Nanobody variants against a DUF1905 domain-containing protein

The starting design is a nanobody that sits with all three CDR loops against strands and neighbouring loops of its target, a DUF1905 domain-containing protein from Sphingomonadales. All structures and binding outcomes here are computed predictions, not laboratory measurements.

Target sequence: MTDMVEATVPLTCWRGDRGTYHLVVITGETADAIAMHARLHRLEYGRQRGFGSVKVIARIGETQWKTSVFPQNKSAPSSSEAVGPQEREWVLLVSKKVMRAEDLAEGDEVRLELELI

Starting nanobody: EVQLVESGGRLVRTGGSLRLSCAASGSTDSITHMGWFRQAPGKEREVVALIDLVFSGTWHADFVKGRFTISRDNAKNTVYLQMNSLKPEDTAVYYCAAWVTEEGEEYWGQGTQVTVSS

Folding the sequences together gives this model.
């Protein structure tokens, strides 16, 4: 049984040292669901491998692709351990390929569907 | 596709220092996160330090905090682990990992052995 979540979030642009990234930040109840999935996956399959990300199949409009969501908060990046909902945000990077396929631009509100794996 | 090559692991005495390097090649523009992990014989692999290349944040496990420092060299797509005040319990194979979150993929190096003698 796979978990499905959705959110409507603005597509934003982040200017980092290595260039510009387009991304969405997932908060609230949707972020809580992702955090719970990560916690349960760790318990079922053993210790987490990697940065604490959750693999997903993402969909915007008619475009679907495999990717990951990464945890983010104002303190240093944490381990894969799930934290209470108020302290966890998740970031999903949106490629230029997806943006072109769905005609997305910075500032657009996007309806994002995620199948948590 | 990303390839990772670790280097720098060797035998050092307790209290010594060592710097590990991880050179990334291939489609490196797609890498968003990198990190160092270690695995001692008979133990599970554990995270040592992580670096977020998008937001430029770093994180270190409590058992190495103040002793190990992760850093990067953007010009060469290389990540380092500076290891100071080494203890015998730091003996392990150290692995570099890279994450491409847009594709849900992770890549691992073959590892480099660090041995800390008493």
């Amino acid at each position: 049984m796979t978990d499905m979540v959705e959110a409507t979030v603005p597509l934003t642009c982040w200017r980092g040292d290595r260039g510009t990234y387009h991304l969405v930040v997932i908060t609230g109840e949707t972020a809580d669901a992702i955090a719970m999935h990560a916690r349960l996956h760790r318990l079922e399959y053993g210790r987490q491998r990697g940065f604490g990300s959750v693999k997903v199949i993402a969909r915007i409009g008619e475009t679907q692709w495999k990717t990951s969501v990464f945890p983010q908060n104002k303190s240093a990046p944490s381990s894969s351990e799930a934290v209470g909902p108020q302290e966890r945000e998740w970031v999903l990077l949106v490629s230029k390929k997806v943006m072109r396929a769905e005609d997305l631009a910075e500032g657009d509100e996007v309806r994002l569907e995620l199948e948590l794996i | 596709e990303v390839q990772l090559v670790e280097s720098g692991g060797r035998l050092v005495r307790t209290g010594g220092s060592l710097r590990l390097s991880c050179a990334a090649s291939g489609s490196t523009d797609s890498i968003t996160h990198m990190g160092w992990f270690r695995q001692a014989p008979g133990k599970e692999r554990e995270v040592v330090a992580l670096i977020d290349l998008v937001f430029s944040g770093t994180w270190h496990a409590d058992f190495v905090k103040g002793r190990f420092t992760i850093s990067r060299d953007n010009a060469k797509n290389t990540v380092y682990l500076q290891m100071n005040s080494l203890k015998p319990e730091d003996t392990a194979v150290y692995y570099c990992a890279a994450w491409v979150t847009e594709e849900g993929e992770e890549y691992w190096g073959q590892g480099t052995q660090v041995t800390v003698s008493s």

Numbering is sequential along each chain, with no antibody scheme. In CDR1, H33 rests on target F51 and F70. In CDR2, F55 lies against target W14, L23, Q72 and V91, and S56 hydrogen bonds to target D17. In CDR3, W99 meets target F70, T101 makes a backbone hydrogen bond to target T67, and E102 touches target S95.

What happens with G104S in CDR3? Predicted binding is much weaker. The glycine only grazes target K55, K66, T67 and S68, and with serine no reliable pose emerges. The loop may need glycine's small size or backbone freedom here.

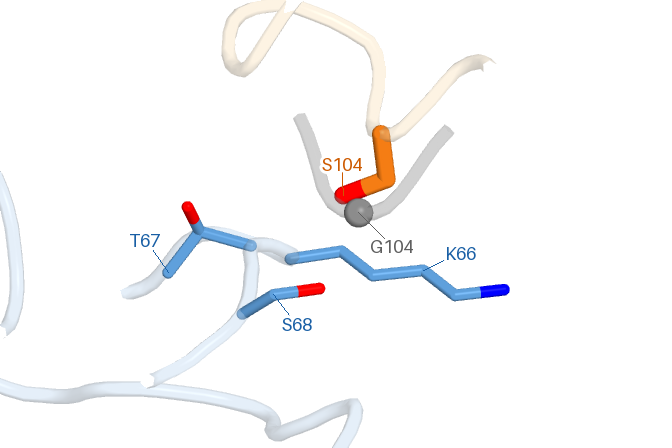
G104S beside target K66, T67 and S68, with the old side chain gray, the new one orange and target residues blue. In every panel, a dashed line is a polar contact in that particular model; the description keeps to bonds found in a majority of the models.

How does E102I fare? This mutant is predicted to bind far more weakly. Glutamate lies against target S95, whereas the isoleucine version cannot be placed with confidence. A hydrophobic side chain may be a poor match for this polar spot.

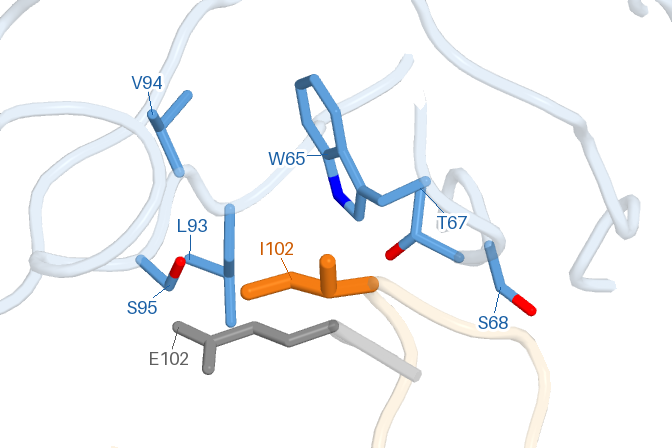
E102I laid onto the earlier pose, near target L93, V94 and S95.

What does F55V do in CDR2? It is predicted to be very damaging. Phenylalanine spans target W14, L23, Q72 and V91, and with valine the pose becomes uncertain. Valine is probably too short to cover this largely hydrophobic patch.

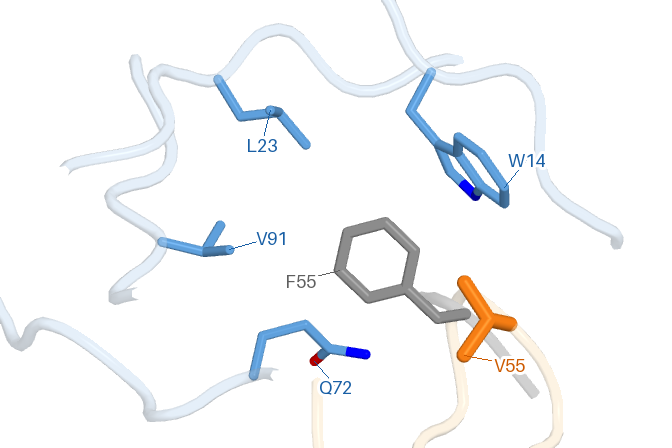
F55V laid onto the earlier pose, with target W14, L23, Q72 and V91.

And S56D, next door? Predicted binding is far weaker. Serine hydrogen bonds to target D17, while the aspartate mutant has no dependable pose. Repulsion between neighbouring negative charges is a likely cause.

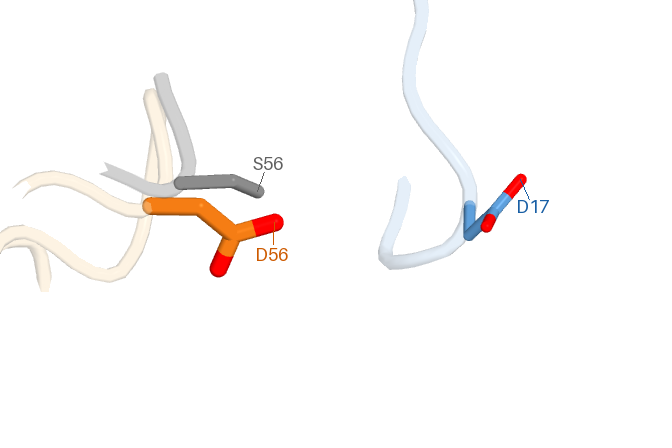
S56D beside target D17.

What comes of H33V in CDR1? The nanobody is predicted to bind much more weakly, so the start remains the best design so far. Histidine lies against target F51 and F70, and valine yields no convincing complex. A flat ring may fit these aromatic neighbours better than a short, branched side chain.

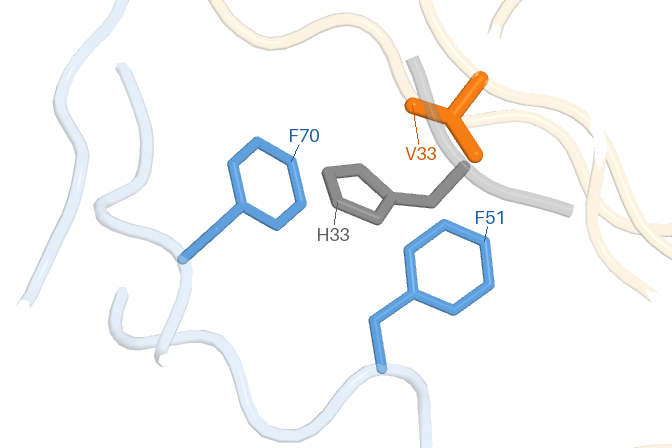
H33V with target F51 and F70.

How does W99Y compare? Predicted binding is stronger, and the change is carried forward. Tryptophan leans on target F70, whereas tyrosine contacts target F51 and hydrogen bonds to target S53 and S68. These polar bonds may outweigh the contacts lost between binder T32 and target L93 and between binder E102 and target S95.

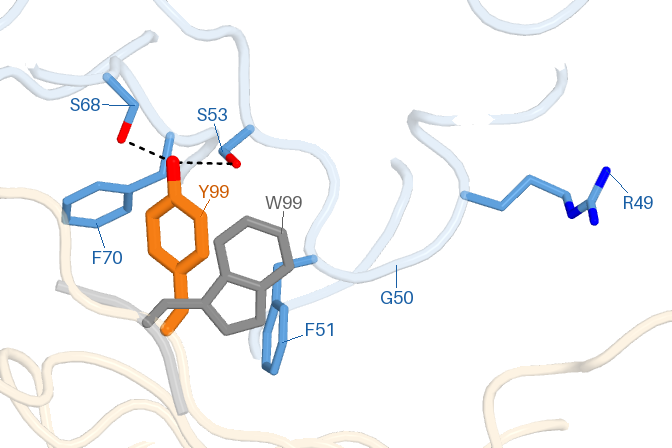
W99Y with target F51, S53, S68 and F70.

What does adding G57T do? It is predicted to be advantageous and joins the best design so far. Neither residue holds a lasting contact with the target, although binder R72 now meets target R18 and binder E106 meets target F51. Any effect is presumably indirect, perhaps through a stiffer CDR2.

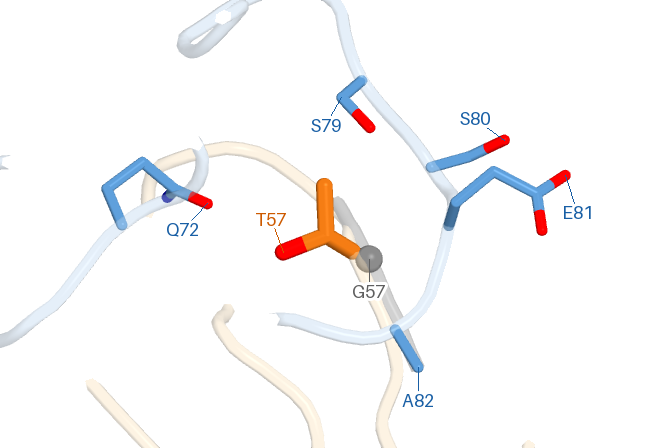
G57T with target Q72, S79, S80 and E81.

What about Y99W/T101L, which restores the tryptophan and adds a leucine? The pair is predicted to bind more tightly, and both changes are kept alongside G57T. The pose shifts. Binder Y99 and T101 both hydrogen bond to target S68 beforehand; afterwards W99 lies across target F51, T67, S68 and F70, and L101 reaches target L93 and S95.

Binder T32 also gains target Y21 and L93, and binder V54 gains target W14, while CDR2 contacts with target F70 are lost. Broader hydrophobic packing may explain the gain, but neither change can be credited alone.

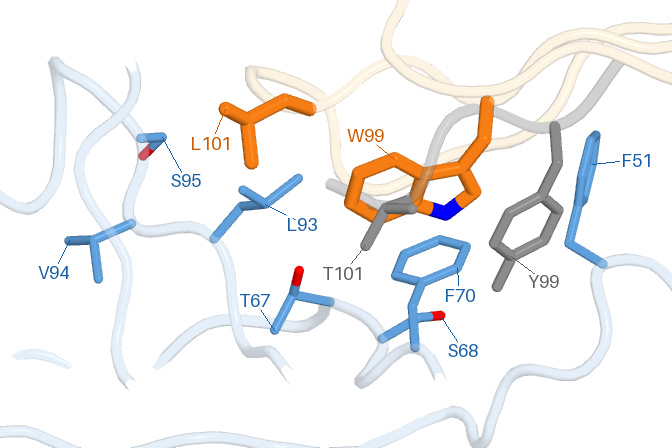
Y99W/T101L with target F51, S68, F70, L93 and S95.

Where does L50M/E102I lead? Predicted binding is far weaker than for the best design so far. Methionine keeps leucine's contact with target F51. Binder E102, which now touches target S95 and K96 and hydrogen bonds to the backbone of target K96 and K97, gives way to an isoleucine with no stable partner. E102I is the likelier culprit given its earlier result alone, though L50M may contribute.

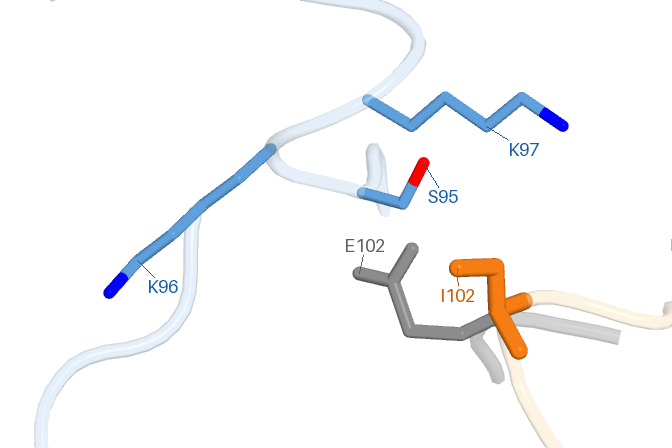
E102I with target S95, K96 and K97.

Does M34Y make a difference? Predicted binding is about the same, and the change is not kept. Both residues only brush target F51. A salt bridge forms between binder E105 and target K66 while one between binder R72 and target D17 disappears, possibly an even trade.

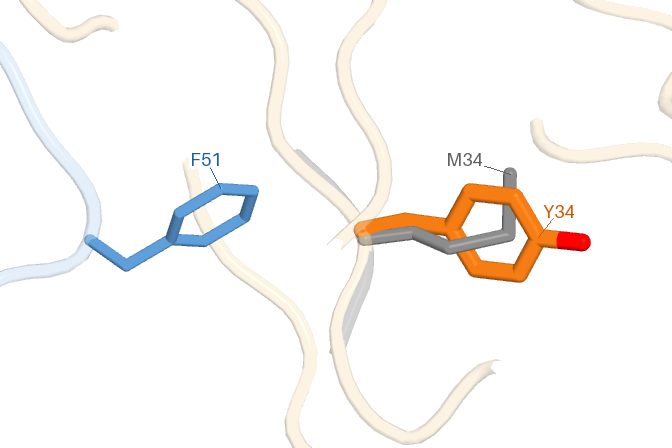
M34Y near target F51.

How does L50F turn out? It is predicted to be tolerated, without a gain, so leucine stays. Either side chain rests on target F51, which gains binder F37 as a neighbour and loses binder A97. There seems to be room for more than one hydrophobic shape.

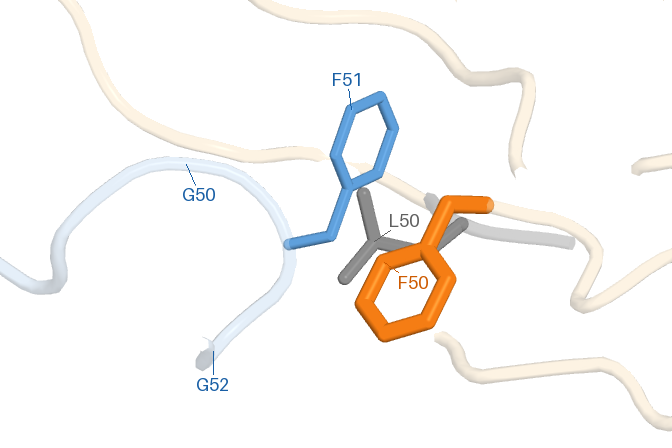
L50F with target G50, F51 and G52.

What is the effect of G35F? This mutant is predicted to bind far more weakly. Glycine scarcely reaches target F51, while phenylalanine meets target F70 in a different pose. The ring probably cannot fit the previous arrangement, so a new contact need not mean a better interface.

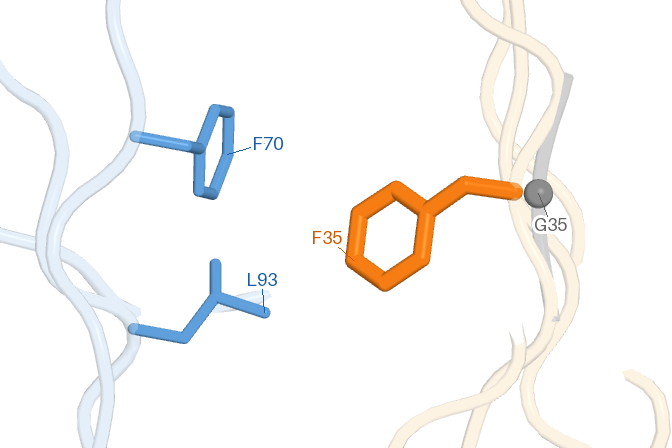
G35F with target F70 and L93, the old binder laid onto the new pose.

What follows from H33D/G104Y? Together they are predicted to be severely damaging. Histidine's contacts with target F51 and F70, and glycine's light touch on target K66 and T67, give way to an uncertain pose. Charge beside the aromatic rings, bulk in the loop, or both could be responsible.

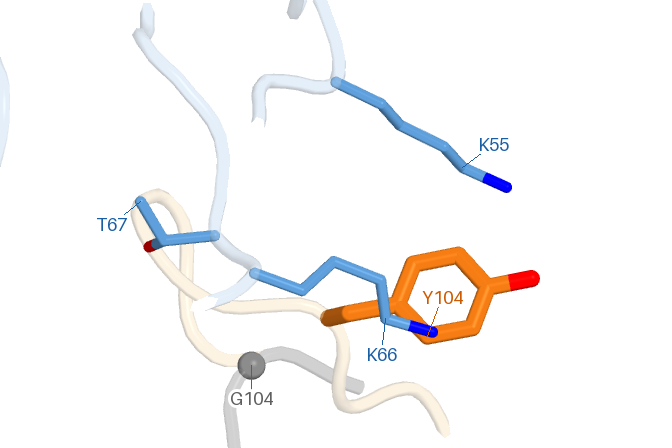
G104Y laid onto the earlier pose, near target K55, K66 and T67.

How does the design respond to S56G? Predicted binding is essentially unchanged, and serine is retained. Glycine gives up the hydrogen bond to target D17, so that bond appears dispensable. This supports charge as the trouble with S56D.

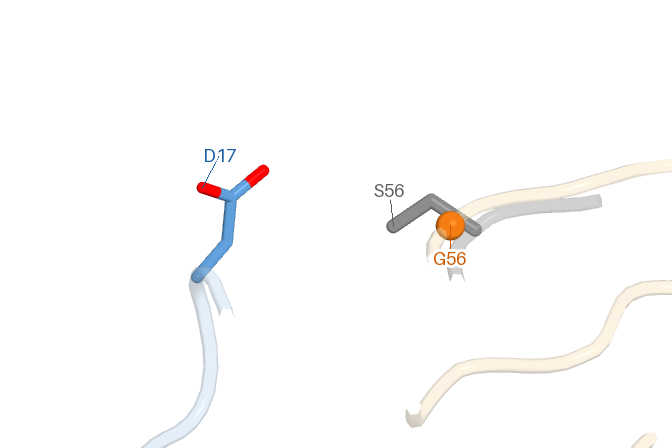
S56G beside target D17.

And L101V? It is predicted to bind about equally well, and leucine remains. Valine touches the same target residues, L93 and S95, suggesting that a smaller aliphatic side chain suffices.

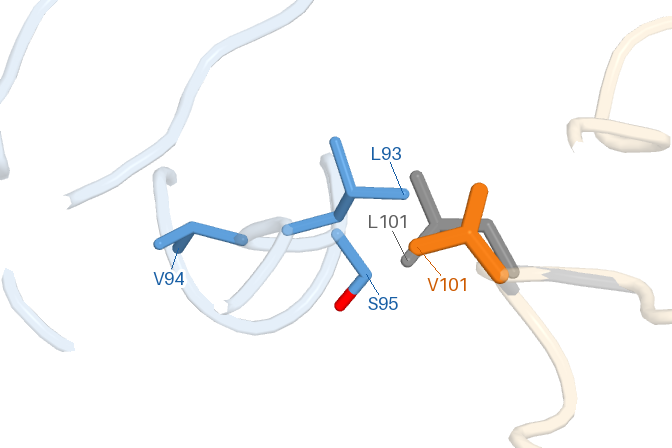
L101V with target L93, V94 and S95.

What does W99S bring? Predicted binding is weaker, so tryptophan stays. Serine still touches target F51 but loses target T67, S68 and F70, and binder T32, V54 and E102 lose some packing too. A large aromatic ring, whether tryptophan or tyrosine, seems to fill this space better.

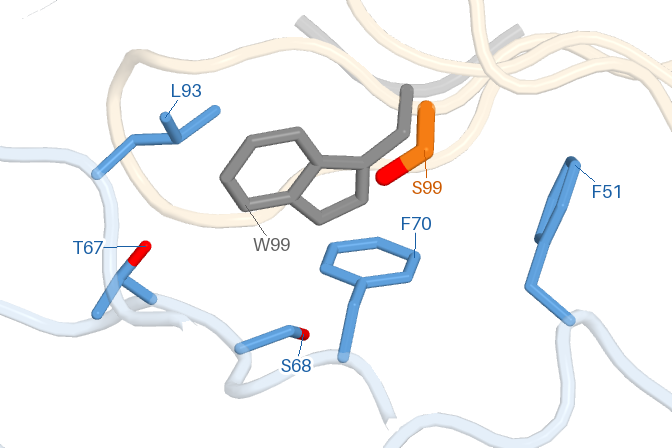
W99S with target F51, T67, S68 and F70.

What happens with E102T? Predicted binding holds roughly level, and the change is not adopted. Threonine keeps none of glutamate's contacts with target S95, K96 and K97. Losing those contacts therefore does not explain the E102I result, which may reflect isoleucine's greater hydrophobicity or an effect on loop shape.

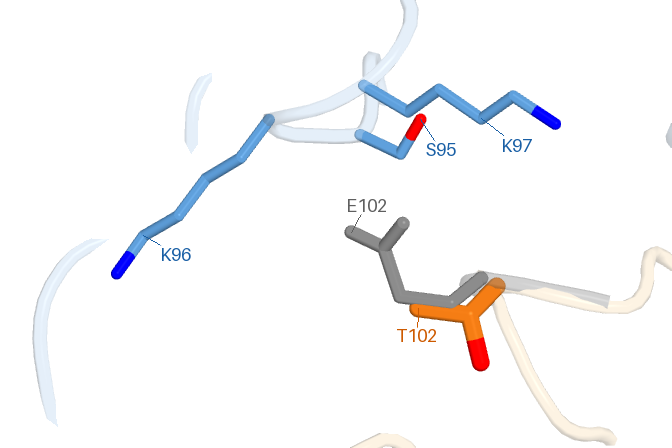
E102T with target S95, K96 and K97.

The best design overall is the one reached with Y99W/T101L. It differs from the start by G57T/T101L, has a confidently modelled interface and is predicted to bind far more tightly.

Its sequence: EVQLVESGGRLVRTGGSLRLSCAASGSTDSITHMGWFRQAPGKEREVVALIDLVFSTTWHADFVKGRFTISRDNAKNTVYLQMNSLKPEDTAVYYCAAWVLEEGEEYWGQGTQVTVSS

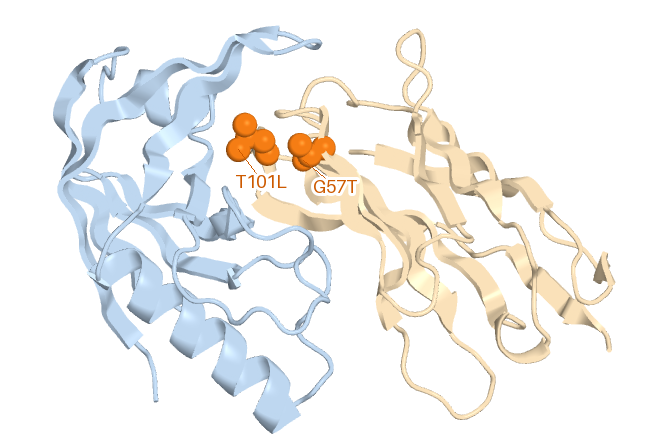
The whole final complex, with the target pale blue, the binder pale orange and the G57T/T101L side chains as orange spheres.

What, then, does this target want from a binder? The predictions favor rings against its hydrophobic surfaces: binder H33 on target F51 and F70, binder F55 on the patch around target W14, and a large aromatic at binder position 99. Tyrosine does better there in the starting background, while tryptophan serves in the best design. They also favor, in the binder, leucine or valine at 101 facing target L93, leucine or phenylalanine at 50 facing target F51, and threonine at 57, apparently in a supporting role.

Binder position 102 accepts polar glutamate or threonine, position 56 accepts serine or glycine, and positions 35 and 104 are best left as glycine. The predictions argue against shrinking the binder's rings to valine or serine, enlarging those glycines, putting isoleucine at 102, or placing a negative charge beside target D17.